User: The target is a TPM domain-containing protein.

Target sequence: MPTTALSAAERAALDVTIRTAEQRCRAEISVFVGAASGDPRDFATSLHNTLVLPARSILIMVDPDRRVVEIVTGGHTRQLLTDDESAQAVAAMTERFAAGDLSGGLTRGIELLGDLAKD

Starting minibinder: MKIRYFEVEMRDPETGKDYAIYVSIEISEEEVERVERVKKEIAREKSLFEALRLIHQEFKGYRMNIIVEEL

A model of the two together, with the target as the first chain:
Amino acid sequence: MPTTALSAAERAALDVTIRTAEQRCRAEISVFVGAASGDPRDFATSLHNTLVLPARSILIMVDPDRRVVEIVTGGHTRQLLTDDESAQAVAAMTERFAAGDLSGGLTRGIELLGDLAKD
Amino acid sequence: MKIRYFEVEMRDPETGKDYAIYVSIEISEEEVERVERVKKEIAREKSLFEALRLIHQEFKGYRMNIIVEEL
Repeated sequence: MPTTALSAAERAALDVTIRTAEQRCRAEISVFVGAASGDPRDFATSLHNTLVLPARSILIMVDPDRRVVEIVTGGHTRQLLTDDESAQAVAAMTERFAAGDLSGGLTRGIELLGDLAKD
Repeated sequence: MKIRYFEVEMRDPETGKDYAIYVSIEISEEEVERVERVKKEIAREKSLFEALRLIHQEFKGYRMNIIVEEL
């Protein structure tokens, strides 16, 4: 049987973390966990383009097998979150992913995005 | 309105990969049947991107968060 990288409890906690961060930054945060097809940045950008309000959305893509993290911002969220700030969040997540802590890495990265991209 | 959660499992016919799409959305109870319509439409051999677009188009204007996980 296939197994998920996040447990049901971890997903529920992640949803709370996302909603809390969104209260701070006035952006919508969505998450993808899985293998990127082709170039990870292009794949993450394509995911971001599916969102209803991409300009006001942040997409976090994590490919655990390739050990890649991508954060894609839109035109509005780019005004709230600089490239350096996005890199800080990526670094915080990558550190925890390297230790085998997927849910902890996502939680810390999303909390940091909320703090850095505040309205 | 209340925050409600639903899950859609799908298989992308172009790649053969399986995904779980977890949606957290603020909707009224009267709108829950729209969820079932979307899940049925996704089952009609949509790619991952098409499935995500359908979800976002159906609930355009709603507060919604999506977590996608490859199975």

Advisor: All structures and effects on binding here are predicted, not measured, and may be mistaken.

User: The first trial changes binder arginine 53 to histidine and glutamate 69 to phenylalanine. What happens?

Advisor: Arg53 rests against target Thr50, while Glu69 forms a salt bridge with target Arg11 and hydrogen bonds to the backbone of Ala5 and Leu6. The pair scores level with the start, which remains the working design. His53 loses steady contact, and Phe69 meets target Leu6 and Val33, perhaps trading polar contacts for comparable hydrophobic ones.

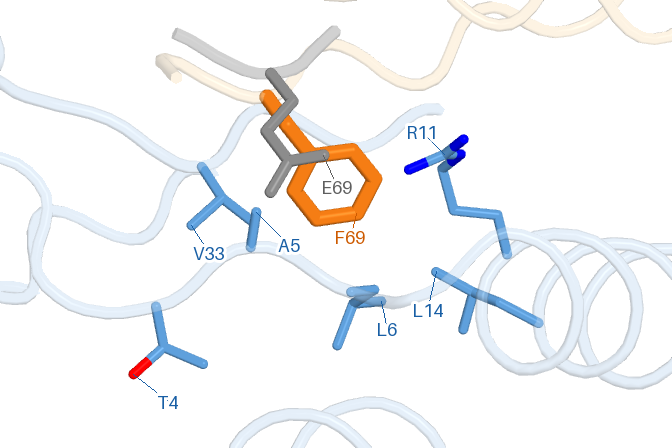
Glutamate 69 (gray) to phenylalanine (orange), with target residues including Leu6, Arg11 and Val33 in blue. The close-ups each come from a single predicted structure, whose polar contacts are dashed; the text counts only contacts that most of the models share.

User: What about glutamate 69 to tyrosine alone?

Advisor: This replaces the same partner of target Ala5, Leu6 and Arg11. It is predicted to be helpful and gives the new working design. Tyr69 lies against Ala5 and Arg11 and hydrogen bonds to the latter, suggesting that this site can be satisfied without a negative charge.

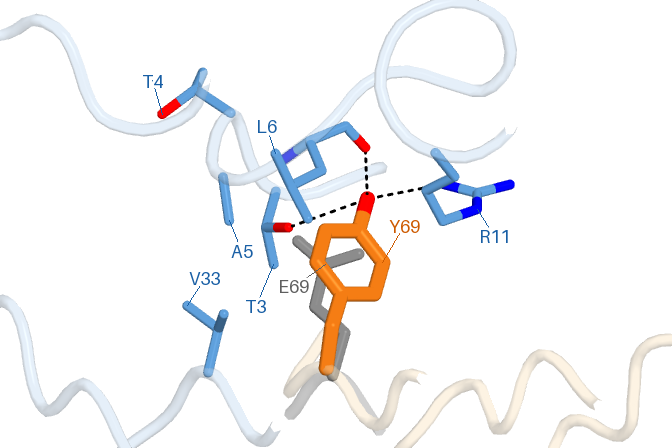
Glutamate 69 to tyrosine, beside target Ala5, Leu6 and Arg11.

User: And tyrosine 22 to histidine with glutamate 70 to arginine?

Advisor: Tyr22 touches target Arg11 and hydrogen bonds to Asp15; Glu70 bonds to the target backbone at Val33 and Ala35. The variant scores far below the working design and is dropped. No reliable bound arrangement emerges, so contacts cannot explain the loss or assign it to either mutation.

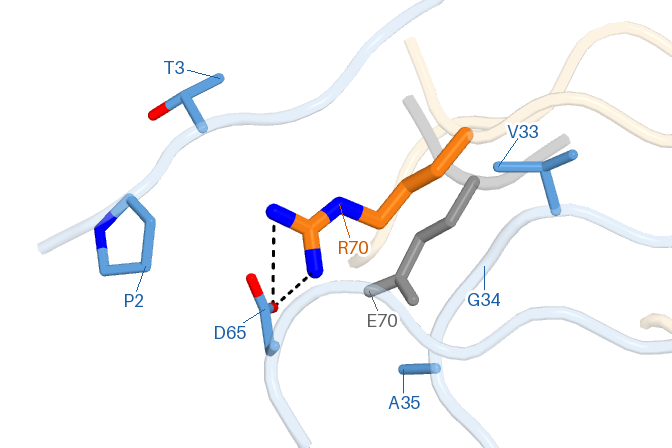
Glutamate 70 to arginine, near target Val33, Gly34 and Ala35.

User: How do serine 24 to tryptophan and histidine 56 to phenylalanine fare?

Advisor: Ser24 hydrogen bonds to target Asp15 and Arg19, and His56 touches target Leu51 and Val52. The pair is inferior by the score and is not kept. Trp24 leans on Asp15 without those bonds, while Phe56 adds contact with target Thr50. Lost polar interactions may outweigh the extra packing.

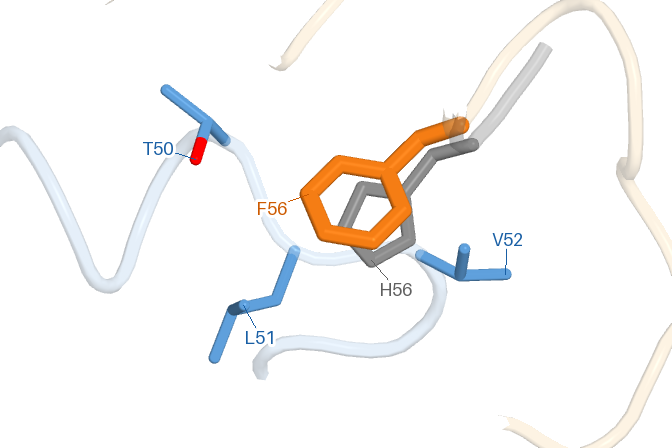
Histidine 56 to phenylalanine, beside target Thr50, Leu51 and Val52.

User: What about histidine 56 to serine with isoleucine 66 to valine?

Advisor: His56 sits against target Leu51 and Val52, and the backbone of Ile66 bonds to target Ser30 and Val31. This combination scores above the working design and replaces it. Ser56 hydrogen bonds to the backbone of target Thr50, while Val66 preserves the strand pairing. The new bond may help, though neither mutation is tested alone.

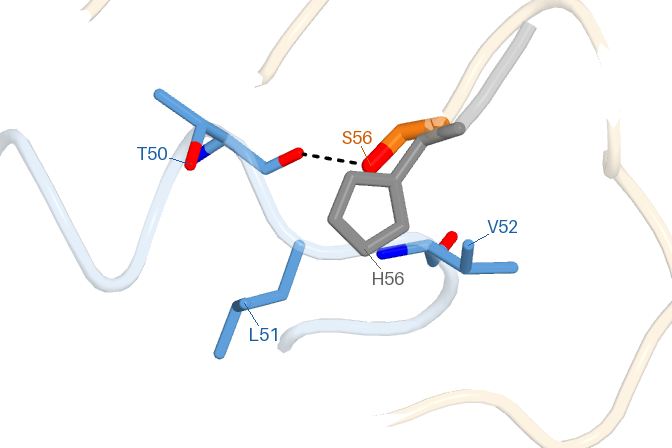
Histidine 56 to serine, beside target Thr50, Leu51 and Val52.

User: Then serine 56 to leucine and arginine 63 to asparagine?

Advisor: Ser56 has that backbone bond, and Arg63 forms a salt bridge with target Glu22. Together the mutations are predicted to be harmful and are discarded. Leu56 touches target Leu51 and Val52, but its side chain cannot hydrogen bond, and Asn63 has no stable partner. Either loss could matter.

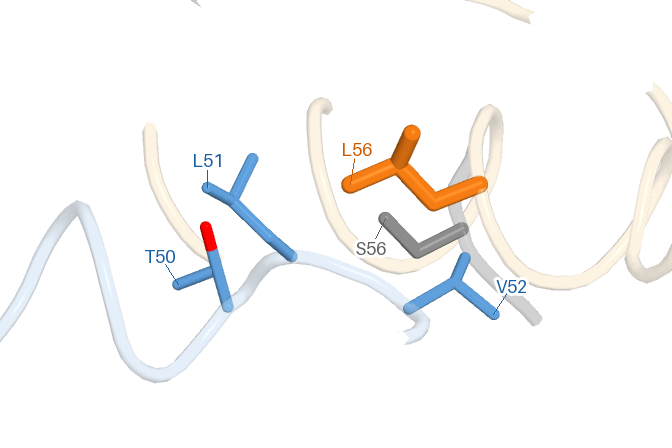
Serine 56 to leucine, with target Thr50, Leu51 and Val52.

User: What does tyrosine 22 to glutamate do?

Advisor: Tyr22 lies against target Arg11 and Asp15, hydrogen bonding to the aspartate. The mutation is predicted to be harmless, but brings no gain and is not adopted. Glu22 forms a salt bridge with Arg11 while approaching the negative Asp15, so attraction and repulsion may cancel.

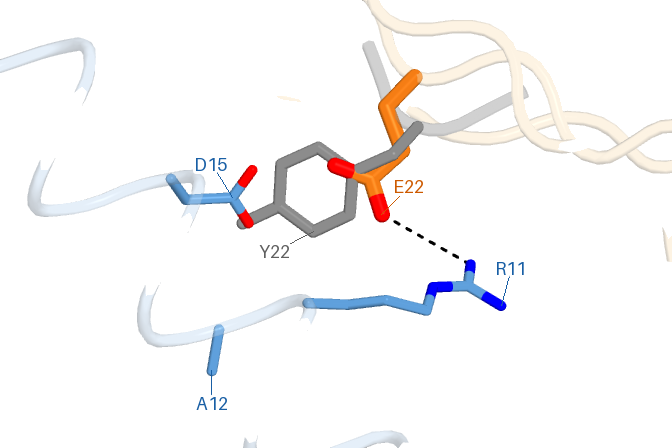
Tyrosine 22 to glutamate, near target Arg11 and Asp15.

User: And serine 24 to tryptophan with leucine 52 to serine?

Advisor: Ser24 bonds to target Asp15 and Arg19, and Leu52 touches target Thr50. The result is far inferior by the score, so the working design stands. Trp24 spreads over target Arg11, Ala12 and Asp15, and Ser52 hydrogen bonds to Thr50. As in the earlier tryptophan variant, binder Glu7 and Tyr22 lose polar links to the target, which suggests crowding by the large ring.

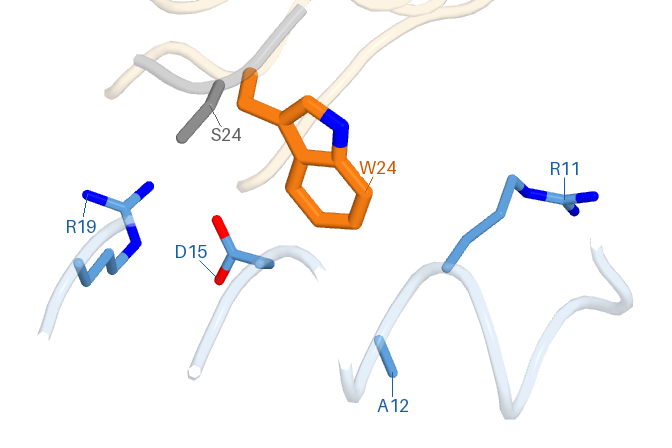
Serine 24 to tryptophan, with target Arg11, Ala12, Asp15 and Arg19.

User: What follows from arginine 4 to tyrosine and phenylalanine 49 to glutamate?

Advisor: The backbone of Arg4 bonds to target Arg19, while Phe49 nestles against target Phe43, Ser46 and Leu47. The pair scores below the working design and is set aside. Tyr4 makes no lasting contact, and Glu49 touches only target Thr50. A carboxylate probably suits this largely hydrophobic patch poorly, although both mutations may contribute.

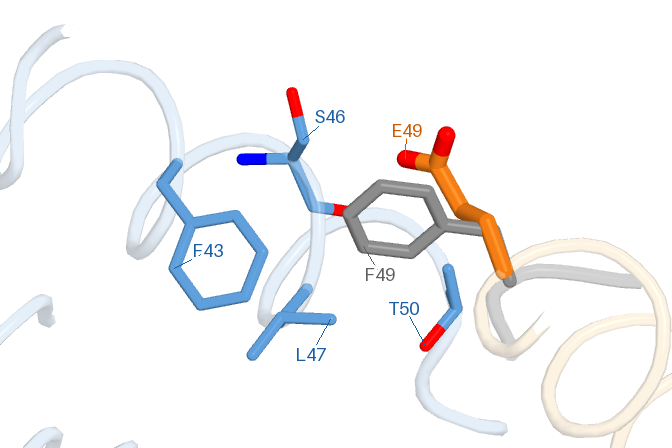
Phenylalanine 49 to glutamate, by target Phe43, Ser46, Leu47 and Thr50.

User: How about glutamate 7 to valine?

Advisor: Glu7 forms a salt bridge with target Arg11. The variant scores about the same, leaving the working design unchanged. Val7 has no steady partner, but binder Tyr5 now hydrogen bonds to Arg11. The bridge seems dispensable, perhaps because a neighbour can compensate.

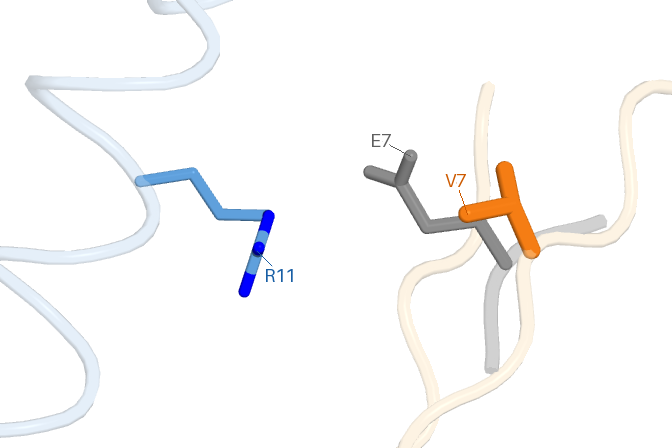
Glutamate 7 to valine, near target Arg11.

User: And leucine 52 to histidine?

Advisor: Leu52 rests on target Thr50. Replacing it is predicted to be harmful, so leucine stays. His52 reaches target Leu47 and Leu51 as well and hydrogen bonds to Thr50, so its contacts alone do not explain the decline. Partly burying a polar group among leucines may cost more than the bond returns.

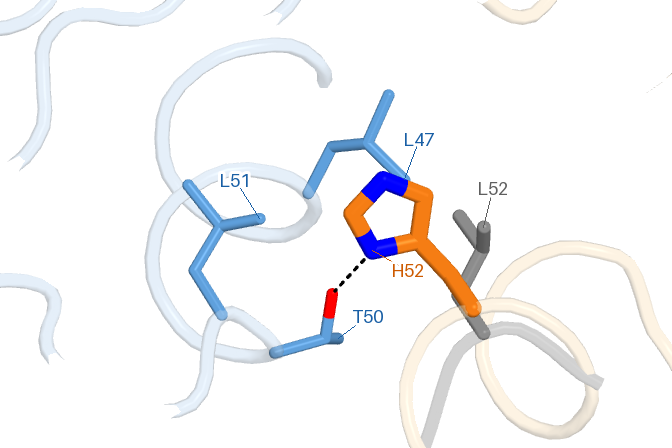
Leucine 52 to histidine, beside target Leu47, Thr50 and Leu51.

User: What about leucine 48 to phenylalanine with serine 56 to isoleucine?

Advisor: Leu48 touches target Phe32, and Ser56 bonds to the backbone of target Thr50. This variant is inferior by the score and is dropped. Phe48 adds contact with target Leu47, while Ile56 meets target Leu51 and Val52. The added hydrophobic contact may not repay the lost hydrogen bond.

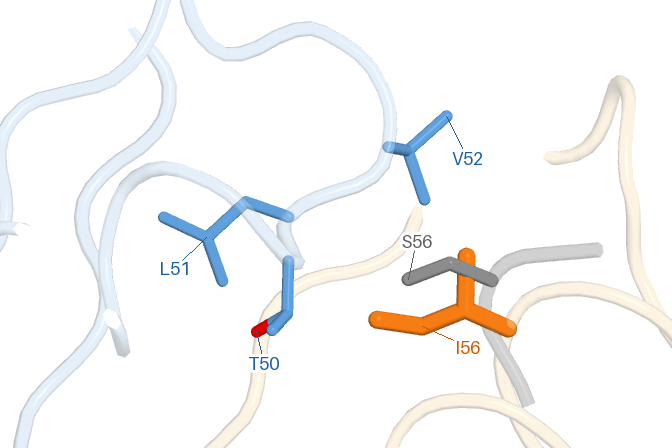
Serine 56 to isoleucine, with target Thr50, Leu51 and Val52.

User: How do isoleucine 3 to arginine and tyrosine 22 to histidine fare?

Advisor: Ile3 has no stable target contact at this stage, while Tyr22 touches target Arg11 and Asp15. The pair is superior by the score and becomes the working design. Arg3 forms a salt bridge with target Glu28, and His22 keeps the hydrogen bond to Asp15. The bridge is a plausible but unisolated cause. Since His22 is tolerated here, suspicion for the earlier large loss shifts toward Arg70.

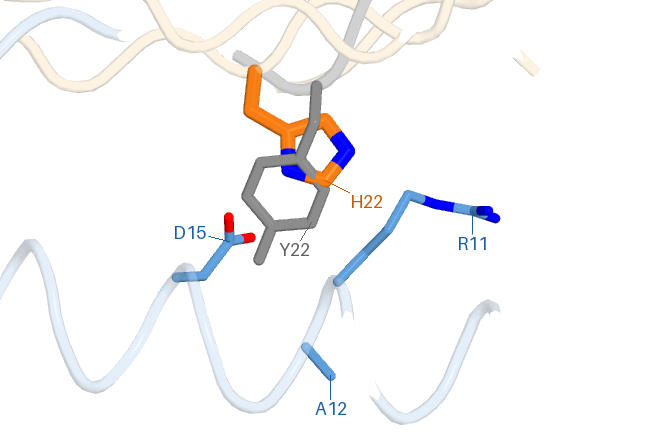
Tyrosine 22 to histidine, near target Arg11, Ala12 and Asp15.

User: Then aspartate 18 to valine and serine 56 to histidine?

Advisor: Asp18 lacks a steady target partner; Ser56 bonds to the backbone of target Thr50 and touches Leu51. The mutations are predicted to be harmless, but are not carried forward. Val18 also makes no steady contact, and His56 bonds to the backbone of Thr50 and Leu51. Hydrogen bonding may therefore matter more here than small size.

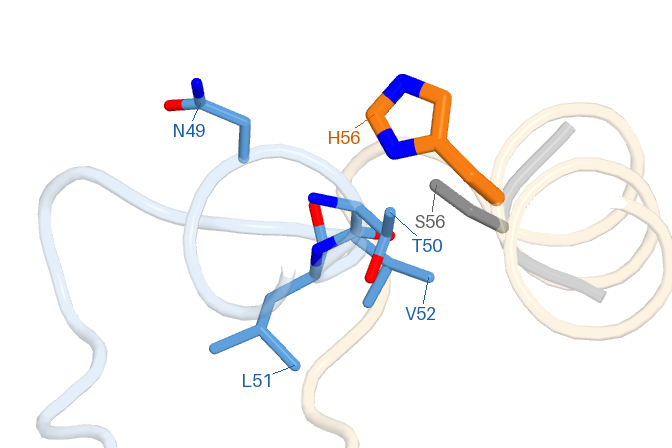
Serine 56 to histidine, beside target Thr50, Leu51 and Val52.

User: What about methionine 64 to phenylalanine with valine 68 to tyrosine?

Advisor: Met64 only grazes target Glu28 and Pro54. Val68 pairs with the target backbone at Val31 and Val33 and touches Phe32. The variant scores far below the working design and is discarded. Phe64 meets target Val52 and Tyr68 retains valine's contacts, which leaves the large drop unexplained locally. Bulk may disturb the fit, since binder Asn65 and Tyr69 lose bonds to target Glu28 and Asp15, respectively.

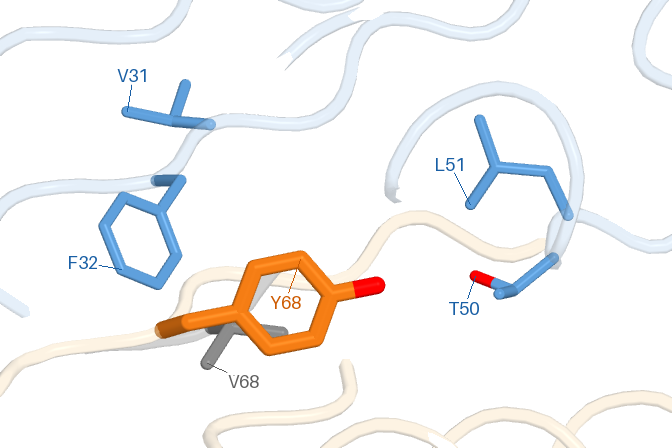
Valine 68 to tyrosine, with target Val31, Phe32, Thr50 and Leu51.

User: And phenylalanine 49 to leucine with tyrosine 69 to alanine?

Advisor: Phe49 covers target Phe43, Ser46, Leu47 and Thr50. Tyr69 now contacts target Leu6, Arg11, Leu14, Asp15 and Val33. The pair scores level with the working design, which stays. Leu49 keeps Ser46 and Leu47, while Ala69 hardly reaches the target. The contacts do not explain this tolerance, but neither ring appears essential.

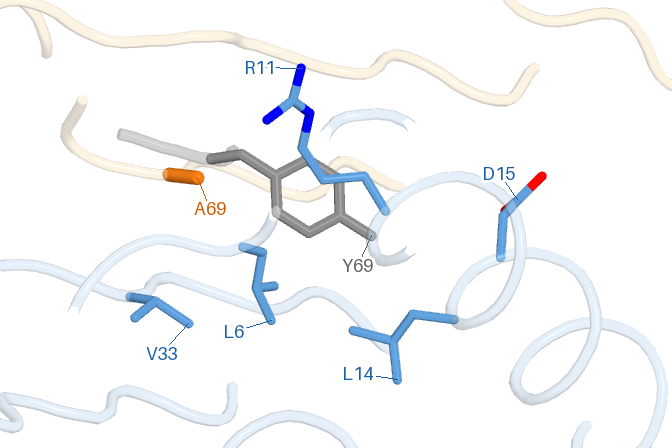
Tyrosine 69 to alanine, near target Leu6, Arg11, Leu14 and Val33.

User: What does serine 24 to glutamine do?

Advisor: By now Ser24 only brushes target Arg19. The mutation is predicted to be harmless and is not adopted. Gln24 lies along Arg19, suggesting that a flexible polar side chain fits here without adding much.

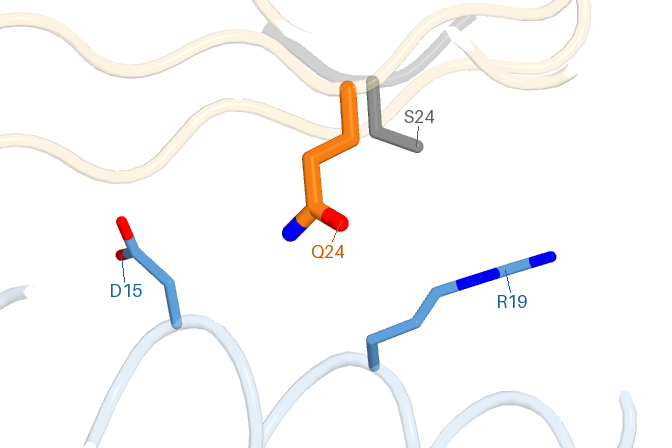
Serine 24 to glutamine, beside target Asp15 and Arg19.

User: How about serine 56 to tyrosine and isoleucine 67 to valine?

Advisor: Ser56 bonds to the backbone of target Thr50, and Ile67 touches target Ile18. The combination is inferior by the score and is not kept. Tyr56 lies over target Thr50, Leu51 and Val52 without that bond, while Val67 contacts target Ile18 and Val31. The missing bond is again a likely contributor, though not isolated.

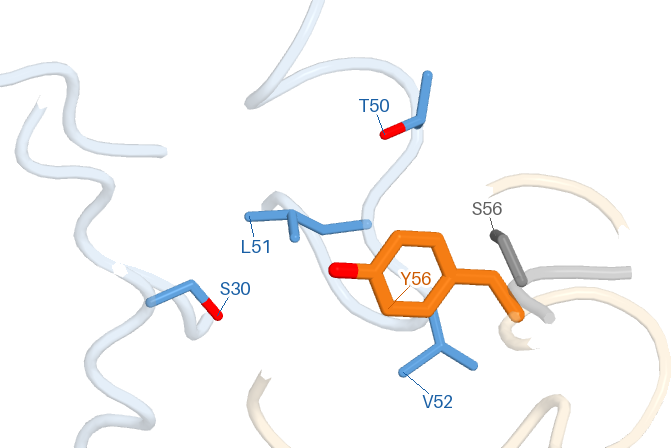
Serine 56 to tyrosine, with target Thr50, Leu51 and Val52.

User: And serine 56 to histidine with tyrosine 69 to glutamate?

Advisor: Ser56 holds the same bond, and Tyr69 sits among target Leu6, Leu14 and Val33 while bonding to Arg11 and Asp15. The pair is predicted to be harmful and is dropped. His56 keeps the bond to target Thr50; Glu69 regains its salt bridge with Arg11 but leaves Leu14 and Val33. Because His56 is tolerated in another pair, glutamate is the likelier cause, perhaps through placing charge beside hydrophobic residues.

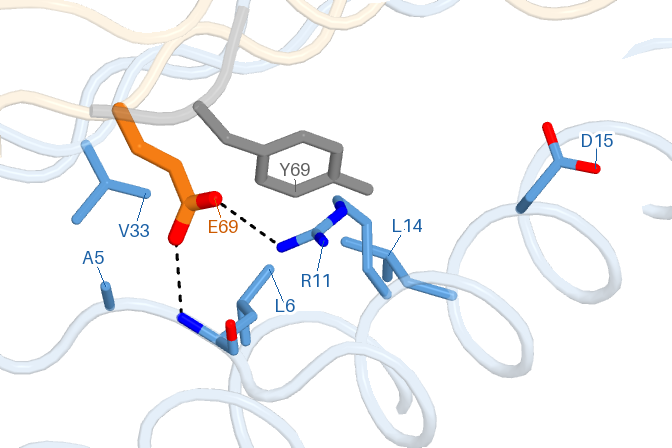
Tyrosine 69 to glutamate, near target Ala5, Leu6, Arg11 and Asp15.

User: Which design is best overall?

Advisor: It is this one: MKRRYFEVEMRDPETGKDYAIHVSIEISEEEVERVERVKKEIAREKSLFEALRLISQEFKGYRMNVIVYEL

It carries isoleucine 3 to arginine, tyrosine 22 to histidine, histidine 56 to serine, isoleucine 66 to valine and glutamate 69 to tyrosine. It scores far above the start, and its interface is predicted with confidence.

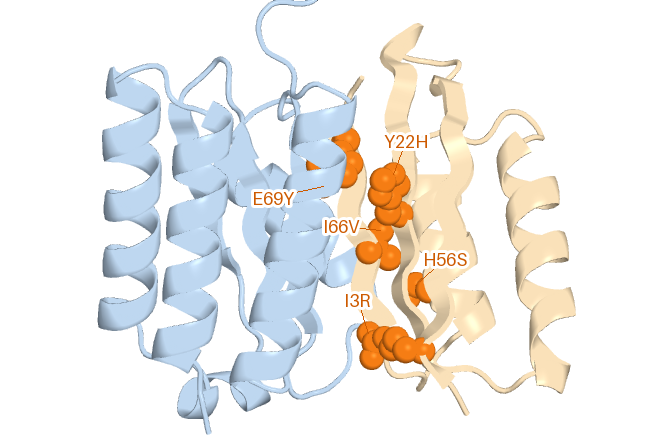
The final complex, with the target pale blue, the binder pale orange and side chains that differ from the start as orange spheres.

User: What does this target want from a binder?

Advisor: The predictions favor a binder strand whose backbone, at positions 66, 68 and 70, pairs with target Val31 and Val33. Along it, Val68 touches target Phe32, Ile67 meets target Ile18, and Asn65 hydrogen bonds to target Arg19, Glu22 and Glu28. At binder position 69 they prefer tyrosine to glutamate, although alanine appears tolerated.

Against the target surface from Phe43 to Leu51, they favor hydrophobic residues at binder positions 49 and 52, and a side chain at 56, such as serine or histidine, that can bond to the target backbone. The best design also places Arg3 opposite target Glu28 and His22 opposite target Asp15.

They disfavor polar replacements for binder Leu52. On evidence from paired mutations only, they also disfavor tryptophan at 24, glutamate at 49, bulky hydrophobic residues at 56, aromatic rings at 64 and 68 together, and arginine at 70.